# Mutating an antibody Fv against an archaeal DUF1922 protein

The target, a DUF1922 domain-containing protein from a Thorarchaeota archaeon: MSETRGMIRVYRCSRCHNVGYSRVGEKSDDSMCSLCSATISHSPSAIYVETPEEAQQRMRAMVMRGEFDKPGVKRGLGVKRRVYNIVLSLVETNRGRPVTREQVMQECDDAKIANEKANNFLSQLEDEGLLISDEGLLTVAGGGTA

The starting antibody Fv: VH: QVQLQQSRAELARPGASVKMSCKASGYTFTKYLMQWVKQRPGQALEWIGYIFPDDGDTKNNQKFKDKATLTADKSSSTAYMQLSSLTSDDSAVYYCARMGMGFDYWGQGTTLTVSS VL: DIVLTQSPAILSVTPGDSVSLSCRASQSVLFNLHWYQQRSHESPRLLITYVSYLRSGIPSRFSGNGSGTDFTLNINSVETEDFGMYFCQQLISSPPTFGGGTKLEIK

In silico complex, binder last:
């Protein structure tokens, strides 16, 4: 079989706080923190890419946006965080330019996030100032991609 | 204000054991790894290992597997390192450091002198 | 284990000079490369995390750049409090490792 491990997961370890990456076959696979060996499972904050070069780019973004993962974010907001990360990923793939709400909703659907939940979380993220909406286009606030 | 206060300098004989401490304050002790680092005079830093105070999990550099034992006491927010079977090569300054984004806070160091 | 090689081992300079300290990794550490300062008789202090992100309270004359295997710490206009040892560290994988250090000393 010439097929490789599929994708590279970029993560922030909840135990040692380090940003790292690992190869996984699919999003449901567990991996281990390369530094402290804590189990790394899929989470809304995880980012998946195909190449080490893409991983490096996303690790930089994750370090810059560490404020989003600060203590004090309520438990049970994992899907909301996944919605935010979907917008961030789409904008970064679009060379930092805003993306359509339709693109975001399609990606949320692919991630098995119900449309009503996705819409609610997008509205909450806009109200909180983490997303900016302009004429049906979405981008992330303070991300340096404007 | 994060602070790590280490125990006083130690003088020991070859073959003995010593146990040094690192008392943490200004943050939640159980939410961060505590790292230990060795530095011989004029030399580079060597990673010894860490302890996660929440559950007592440890990992040691292979070089220190049988030398250093790491423990923690949650109730006093204190991490400990015991060095056994001391030799003159163990004479060094030993640091504790918190693992945040990098080793972001360091203790003042504990000097160990092993004299024959 | 990932080996970090720092050069030069010793830099002798006059206050006001600008310097660059090199750190080279035996394999890619991406940008998970950090810099520490250790003044004489003091514990290390984290200066820069993730190549280029300056810690709060560190003077802006310090900067860092690089990626992969080649990294640089820059000090623009060295001041007398800057003399001491500088270490790089990788945290991409266990065991975390430090470079051998560069001593910045007064000429």
């Amino acid at each position: 079989m010439s097929e490789t491990r599929g994708m590279i997961r970029v993560y922030r370890c909840s135990r040692c706080h380090n940003v790292g990456y690992s190869r996984v076959g699919e999003k449901s696979d567990d991996s281990m923190c390369s530094l402290c060996s804590a189990t790394i499972s899929h989470s809304p904050s995880a980012i998946y890419v195909e190449t080490p070069e893409e991983a490096q780019q996303r690790m930089r973004a994750m370090v810059m946006r560490g404020e989003f993962d600060k203590p004090g974010v309520k438990r049970g907001l994992g899907v909301k965080r996944r919605v935010y990360n979907i917008v961030l990923s789409l904008v970064e793939t679009n060379r930092g330019r805003p993306v359509t709400r339709e693109q975001v909703m399609q990606e949320c659907d692919d991630a098995k996030i119900a449309n009503e939940k996705a819409n609610n979380f997008l509205s909450q993220l806009e109200d909180e100032g983490l997303l900016i909406s302009d004429e049906g286009l979405l981008t992330v606030a303070g991300g340096g991609t404007a | 204000q994060v602070q790590l206060q280490q125990s006083r300098a130690e003088l020991a004989r070859p073959g003995a054991s010593v146990k040094m401490s690192c008392k943490a304050s200004g943050y939640t002790f159980t939410k961060y790894l505590m790292q230990w680092v060795k530095q011989r005079p004029g030399q580079a830093l060597e990673w010894i290992g860490y302890i996660f105070p929440d559950d007592g999990d440890t990992k040691n550099n292979q070089k220190f597997k049988d030398k250093a034992t790491l423990t923690a006491d949650k109730s006093s927010s204190t991490a400990y390192m015991q060095l056994s079977s001391l030799t003159s090569d163990d004479s060094a300054v030993y640091y504790c450091a918190r693992m945040g984004m990098g080793f972001d806070y360091w203790g003042q160091g504990t000097t160990l002198t092993v004299s024959s | 284990d990932i080996v970090l090689t720092q050069s030069p081992a010793i830099l002798s300079v006059t206050p006001g000079d600008s310097v660059s300290l090199s750190c080279r990794a035996s394999q890619s550490v991406l940008f998970n490369l950090h810099w520490y300062q250790q003044r004489s008789h003091e514990s290390p202090r984290l200066l820069i995390t993730y190549v280029s992100y300056l810690r709060s309270g560190i003077p802006s004359r310090f900067s860092g750049n690089g990626s992969g295997t080649d990294f640089t710490l820059n000090i623009n206009s060295v001041e007398t409090e800057d003399f001491g040892m500088y270490f790089c560290q990788q945290l991409i994988s266990s065991p975390p490792t430090f470079g051998g250090g560069t001593k910045l000393e007064i000429k």

We number residues sequentially along each chain. Every structure and binding effect here was computed, and none was measured.

The site spanned three parts of the target: a loop and strand from Arg15 to Tyr21, a loop from Ser34 to Cys36, and a helix from Gln56 to Met64. The heavy chain gathered around Arg15, while the light chain reached all three. We compare each mutant with the reference, the best design up to that point.

## Light Tyr50Asp and Ser94Thr

Light Tyr50 hydrogen-bonded to the target's Asn18 and Val19 backbone, and lay against Val19 and Val63. Light Ser94 shared a backbone hydrogen bond with target Ser34 and touched Leu35. Carrying both mutations, the predicted complex appeared far less stable, with no reliable pose. Aspartate probably lacked tyrosine's reach and nonpolar surface, but either mutation could have been responsible.

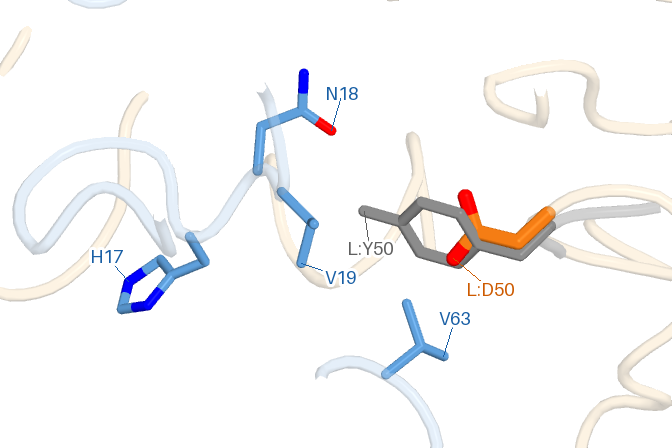
Light Tyr50Asp, overlaid on the earlier pose near target Asn18, Val19 and Val63, with the old side chain gray, the new one orange and the target blue. Only one of the repeated predictions is pictured each time, with dashes for its possible hydrogen bonds; only those that persist from model to model count as bonds in the text.

## Light Ser93Tyr

Light Ser93, in CDR-L3, only grazed the target's Ser34 and Leu35. On this prediction, Ser93Tyr would make binding stronger. The tyrosine settled against Ser34, probably covering surface that serine was too short to reach. This mutant became the reference.

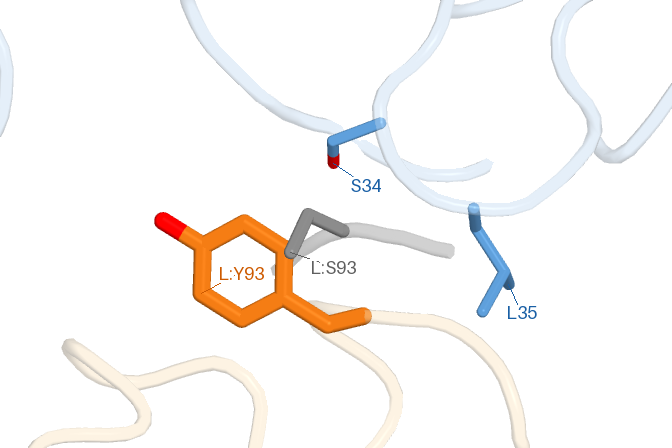
Light Ser93Tyr beside target Ser34 and Leu35.

## Light Phe31Tyr

Light Phe31, in CDR-L1, rested on Met59, Arg60 and Val63 of the target helix. The binder with Phe31Tyr was predicted to underperform the reference. Tyrosine kept Arg60 and reached Gln56 but left Met59 and Val63, suggesting that its hydroxyl suited this nonpolar patch poorly.

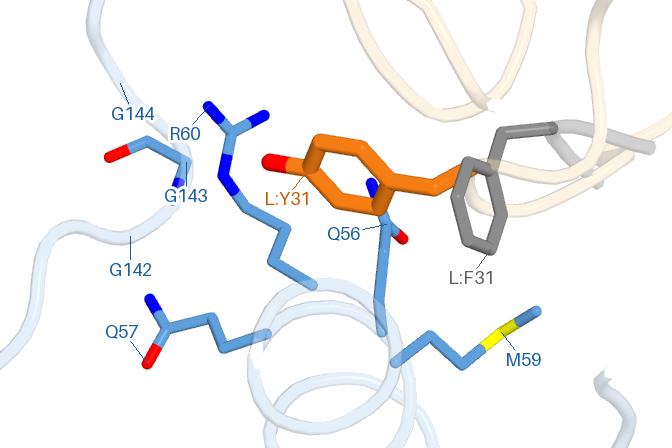
Light Phe31Tyr with target Gln56, Met59 and Arg60.

## Heavy Leu33Phe and light Tyr50Thr

Heavy Leu33 touched target Cys16, while light Tyr50 bridged Asn18, Val19 and Val63. Together, the mutations appeared to impair predicted binding severely. No dependable pose emerged, and we cannot separate possible crowding by phenylalanine from the loss of tyrosine.

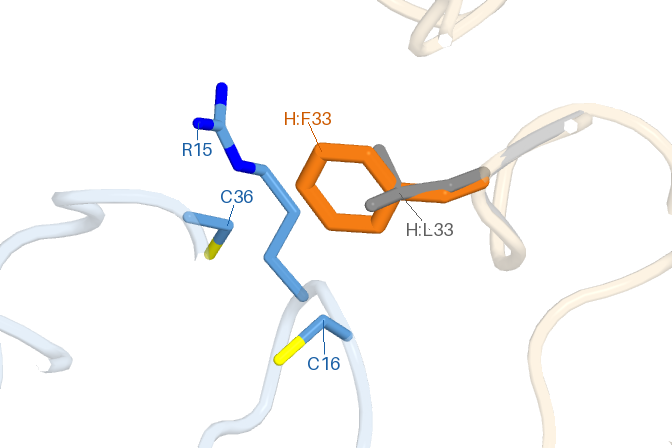
Heavy Leu33Phe, overlaid on the earlier pose near target Arg15, Cys16 and Cys36.

## Light Phe31Gln

Here glutamine replaced the light-chain ring lying on target Met59, Arg60 and Val63. Phe31Gln likely made a looser binder in the prediction. Like tyrosine, glutamine touched Gln56 and Arg60 and gave up the nonpolar pair. A new contact between heavy Met101 and target Arg12 evidently did not compensate.

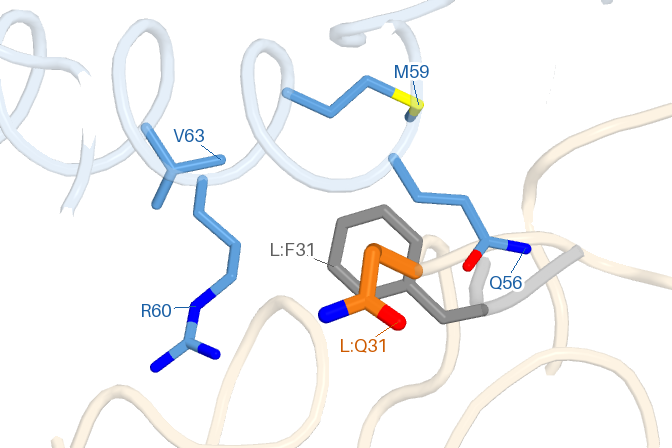
Light Phe31Gln with target Gln56, Met59, Arg60 and Val63.

## Light Leu91Met

Light Leu91 touched target Leu35 and hydrogen-bonded through its backbone to Asn18. With Leu91Met, the modelled complex appeared far less stable. Both contacts survived, but heavy Tyr50 lost its bond to target Arg15, and light Phe31 slid from Met59 and Val63 toward Gln56. The longer side chain may have disturbed how the antibody sat.

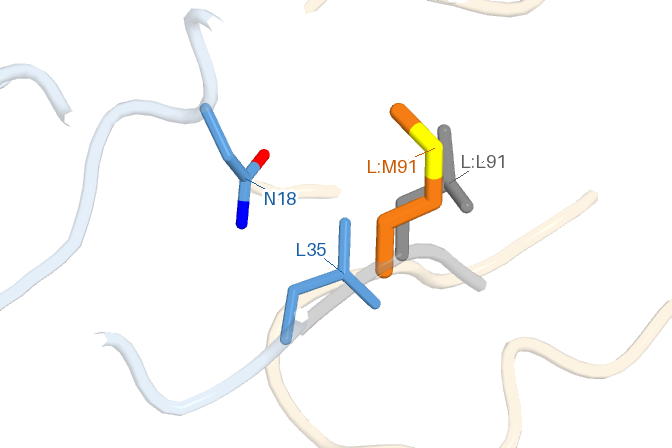
Light Leu91Met beside target Asn18 and Leu35.

## Light Leu91Val

Valine shortened that same light-chain residue beside target Asn18 and Leu35. By this prediction, Leu91Val would strengthen binding. The local contacts held, and heavy Lys31 lost a backbone bond to target His17, so contacts alone did not explain the gain. Perhaps a compact side chain fitted more easily. The new reference carried light Tyr93 and Val91.

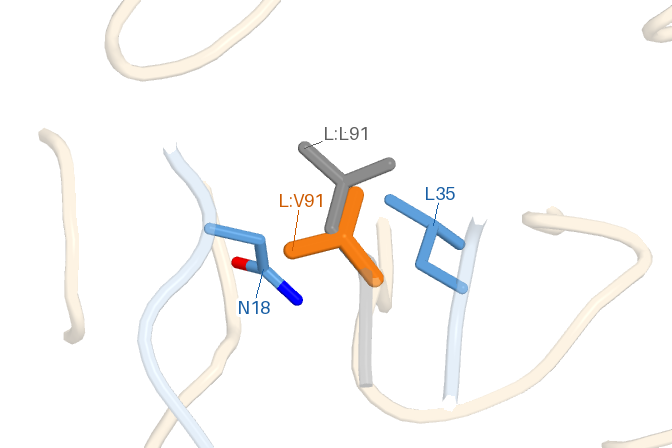
Light Leu91Val near target Asn18 and Leu35, with the old binder overlaid on the new pose.

## Light Phe31Ala

In this reference, light Phe31 touched target Val19 as well as Met59, Arg60 and Val63. The binder with Phe31Ala was predicted to fall far short of it. Alanine reached only Gln56 and Met59, and heavy Leu33 and Tyr50 let go of target Arg15. Despite contacts gained elsewhere, a methyl group apparently could not replace the ring.

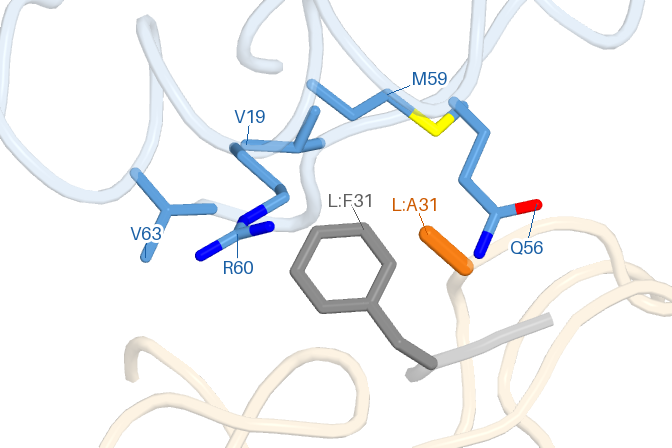
Light Phe31Ala with target Val19, Gln56, Met59, Arg60 and Val63.

## Light Ser94Val

Light Ser94 by now only brushed the target's Ser34 and Leu35. Ser94Val appeared to impair computed binding greatly. Valine brushed the same residues, leaving the drop unexplained by contacts. Like the earlier threonine, it branches near the backbone, which this loop may tolerate poorly.

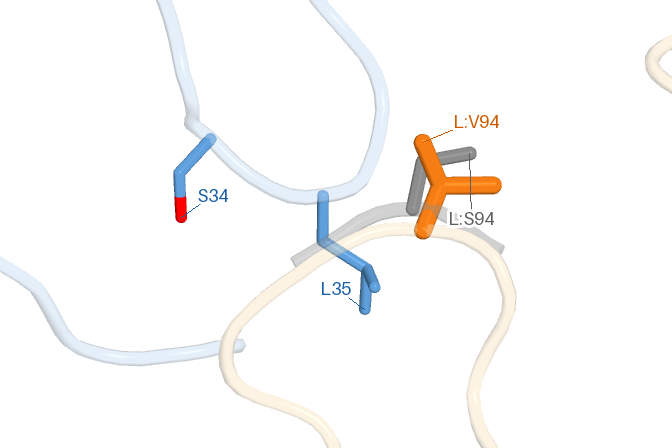
Light Ser94Val beside target Ser34 and Leu35.

## Light Ser56Gly

Light Ser56, in CDR-L2, made only glancing contact with target Arg75. Ser56Gly likely left predicted binding neither tighter nor looser. Glycine made no lasting contact, as might suit a peripheral position, and the reference kept its serine.

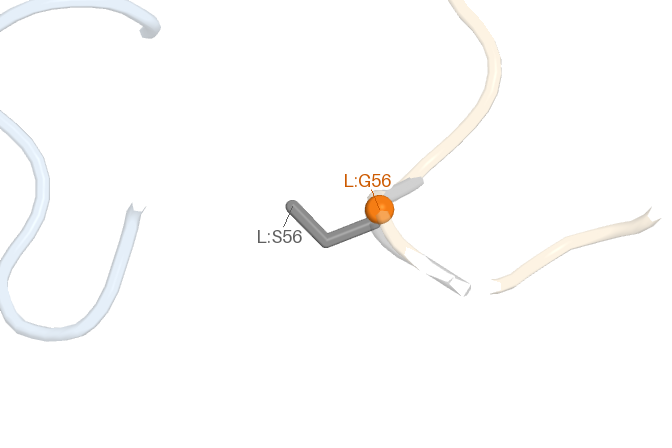
Light Ser56Gly, with the old binder overlaid on the new pose and no target residue close enough to draw.

## Light Tyr53Gly

Light Tyr53 covered Val63 and Met64 on the target helix. Carrying Tyr53Gly, the computed complex appeared less stable than the reference. Those contacts vanished and the pose shifted, suggesting that the ring had helped brace the antibody.

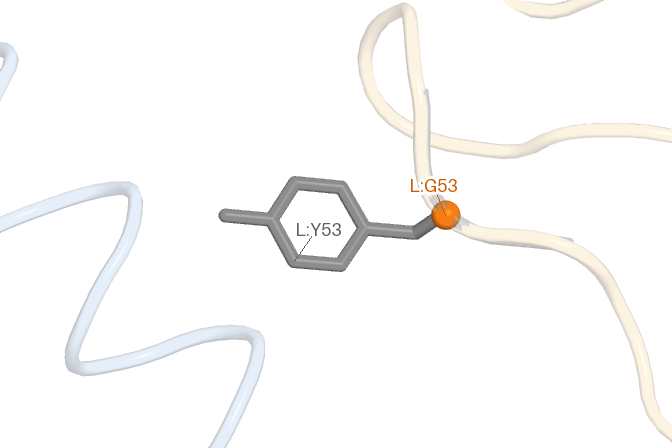
Light Tyr53Gly, with the old binder overlaid on the new pose and no target residue within drawing range.

## Heavy Tyr50Asp

Heavy Tyr50, in CDR-H2, hydrogen-bonded to target Arg15 and the Cys36 backbone, and leaned on Cys36. On this prediction, Tyr50Asp would make binding much weaker. The pose became uncertain. A negative charge near arginine sounds attractive, but heavy Asp57 already supplied that salt bridge, and the ring's bulk probably mattered more.

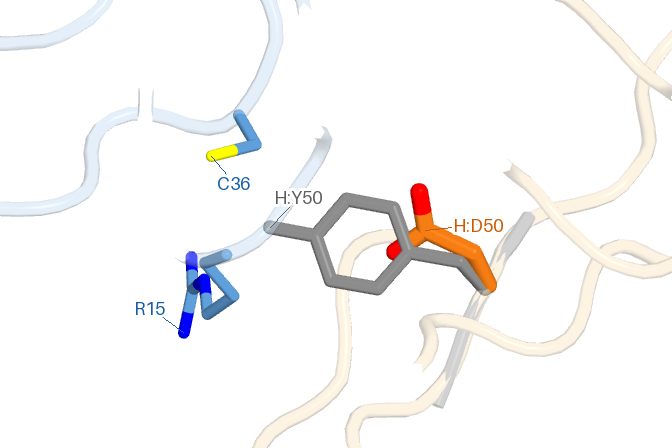
Heavy Tyr50Asp, overlaid on the earlier pose near target Arg15 and Cys36.

## Heavy Met99Trp

Heavy Met99, in CDR-H3, lay against target Cys16. The binder with Met99Trp was predicted to underperform the reference by a wide margin. It had no trustworthy pose, perhaps because the rigid indole could not fit where flexible methionine had.

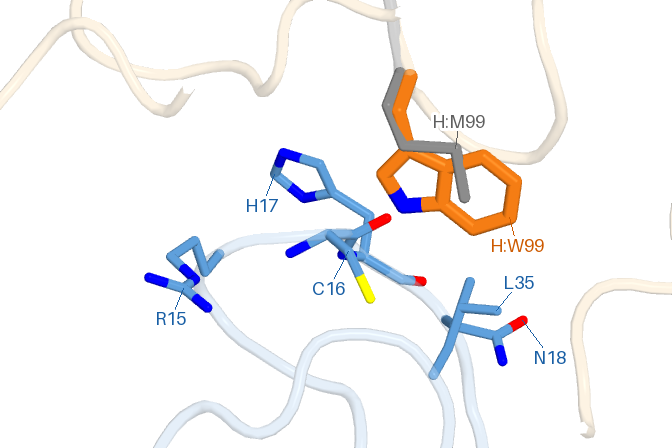
Heavy Met99Trp, overlaid on the earlier pose near target Cys16, Asn18 and Leu35.

## Light Leu30Phe and Tyr50Ser

Light Leu30 touched target Tyr21 and Met59, and light Tyr50 still held Asn18, Val19 and Val63. The pair appeared to damage predicted binding badly, leaving no convincing pose. Every mutant lacking light Tyr50 had fared this way, which implicated the tyrosine, although each also carried another mutation.

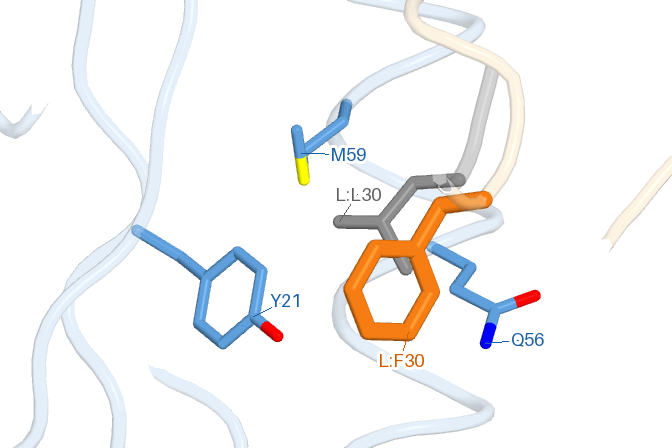
Light Leu30Phe with target Tyr21, Gln56 and Met59.

## Heavy Tyr50Trp and Met101Trp

Heavy Tyr50 bonded to target Arg15 and Cys36, whereas heavy Met101 scarcely reached Val63. The two mutations likely made a tighter binder in the prediction. Trp50 gave up the hydrogen bonds but lay against Arg15 and Cys36, and Trp101 spread across target Arg12, Val63, Glu67 and Phe68. Broader packing plausibly explained the gain, though neither mutation was tested alone. Both entered the reference.

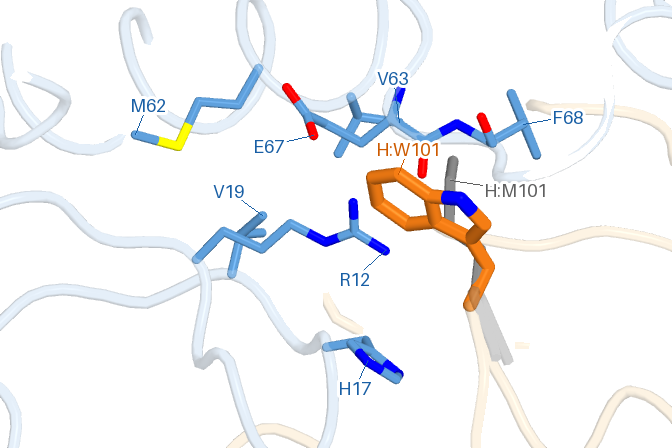
Heavy Met101Trp with target Arg12, Val63, Glu67 and Phe68.

## Heavy Leu33Tyr

Heavy Leu33, in CDR-H1, nestled against target Arg15 and Cys16. With Leu33Tyr, the predicted complex appeared far less stable. Tyrosine added a hydrogen bond to Arg15 and contact with Cys36. However, heavy Trp50 lost target Arg15, heavy Trp101 lost Glu67, and light Leu30 lost Gln56. The ring probably crowded its neighbors, as phenylalanine may have done.

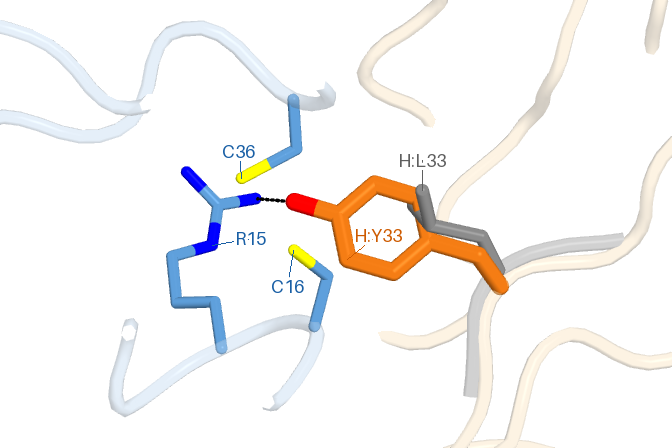
Heavy Leu33Tyr near target Arg15, Cys16 and Cys36, with the old binder overlaid on the new pose.

## Heavy Met99Gly

Glycine removed the heavy Met99 side chain that touched target Cys16. By this prediction, Met99Gly would weaken binding. No stable contact remained there. Together with the tryptophan result, this suggested a space best filled by a medium-sized side chain.

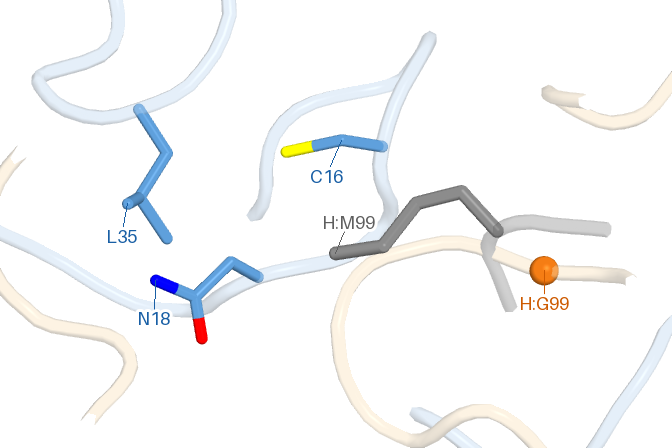
Heavy Met99Gly with target Cys16, Asn18 and Leu35.

## What the target wanted

The best design combined heavy Tyr50Trp and Met101Trp with light Leu91Val and Ser93Tyr. It was predicted to bind far better than the start, with a confidently modelled interface.

Its sequence: VH: QVQLQQSRAELARPGASVKMSCKASGYTFTKYLMQWVKQRPGQALEWIGWIFPDDGDTKNNQKFKDKATLTADKSSSTAYMQLSSLTSDDSAVYYCARMGWGFDYWGQGTTLTVSS VL: DIVLTQSPAILSVTPGDSVSLSCRASQSVLFNLHWYQQRSHESPRLLITYVSYLRSGIPSRFSGNGSGTDFTLNINSVETEDFGMYFCQQVIYSPPTFGGGTKLEIK

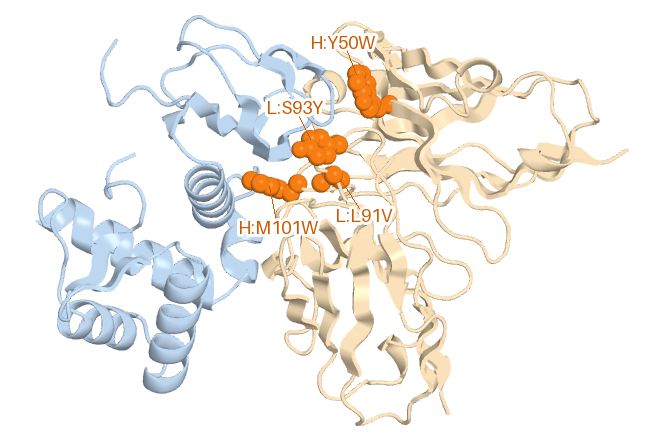
The final complex, with the target pale blue, the binder pale orange and the mutated side chains as orange spheres.

Along the target helix, the predictions favored aromatic cover: light Phe31 over Met59 and Val63, and light Tyr53 over Val63 and Met64. They also favored heavy Trp101, reaching toward Phe68, paired with heavy Trp50 against Arg15 and Cys36. Light Tyr50 and Asn32 hydrogen-bonded to the target's Asn18 and Val19, and heavy Asp57 paired with Arg15, though none was mutated alone.

Near target Cys16, the predictions favored moderate nonpolar side chains, heavy Leu33 and Met99. Along the target's Ser34 and Leu35, they favored compact light Val91, aromatic Tyr93 and small Ser94.

They disfavored large rings at heavy 33 and 99, aspartate at heavy 50, methionine at light 91, valine at light 94, and polar or tiny replacements at light 31. Stripping the side chain from light 53 or heavy 99 also cost predicted binding, and light Tyr50 appeared safest left in place.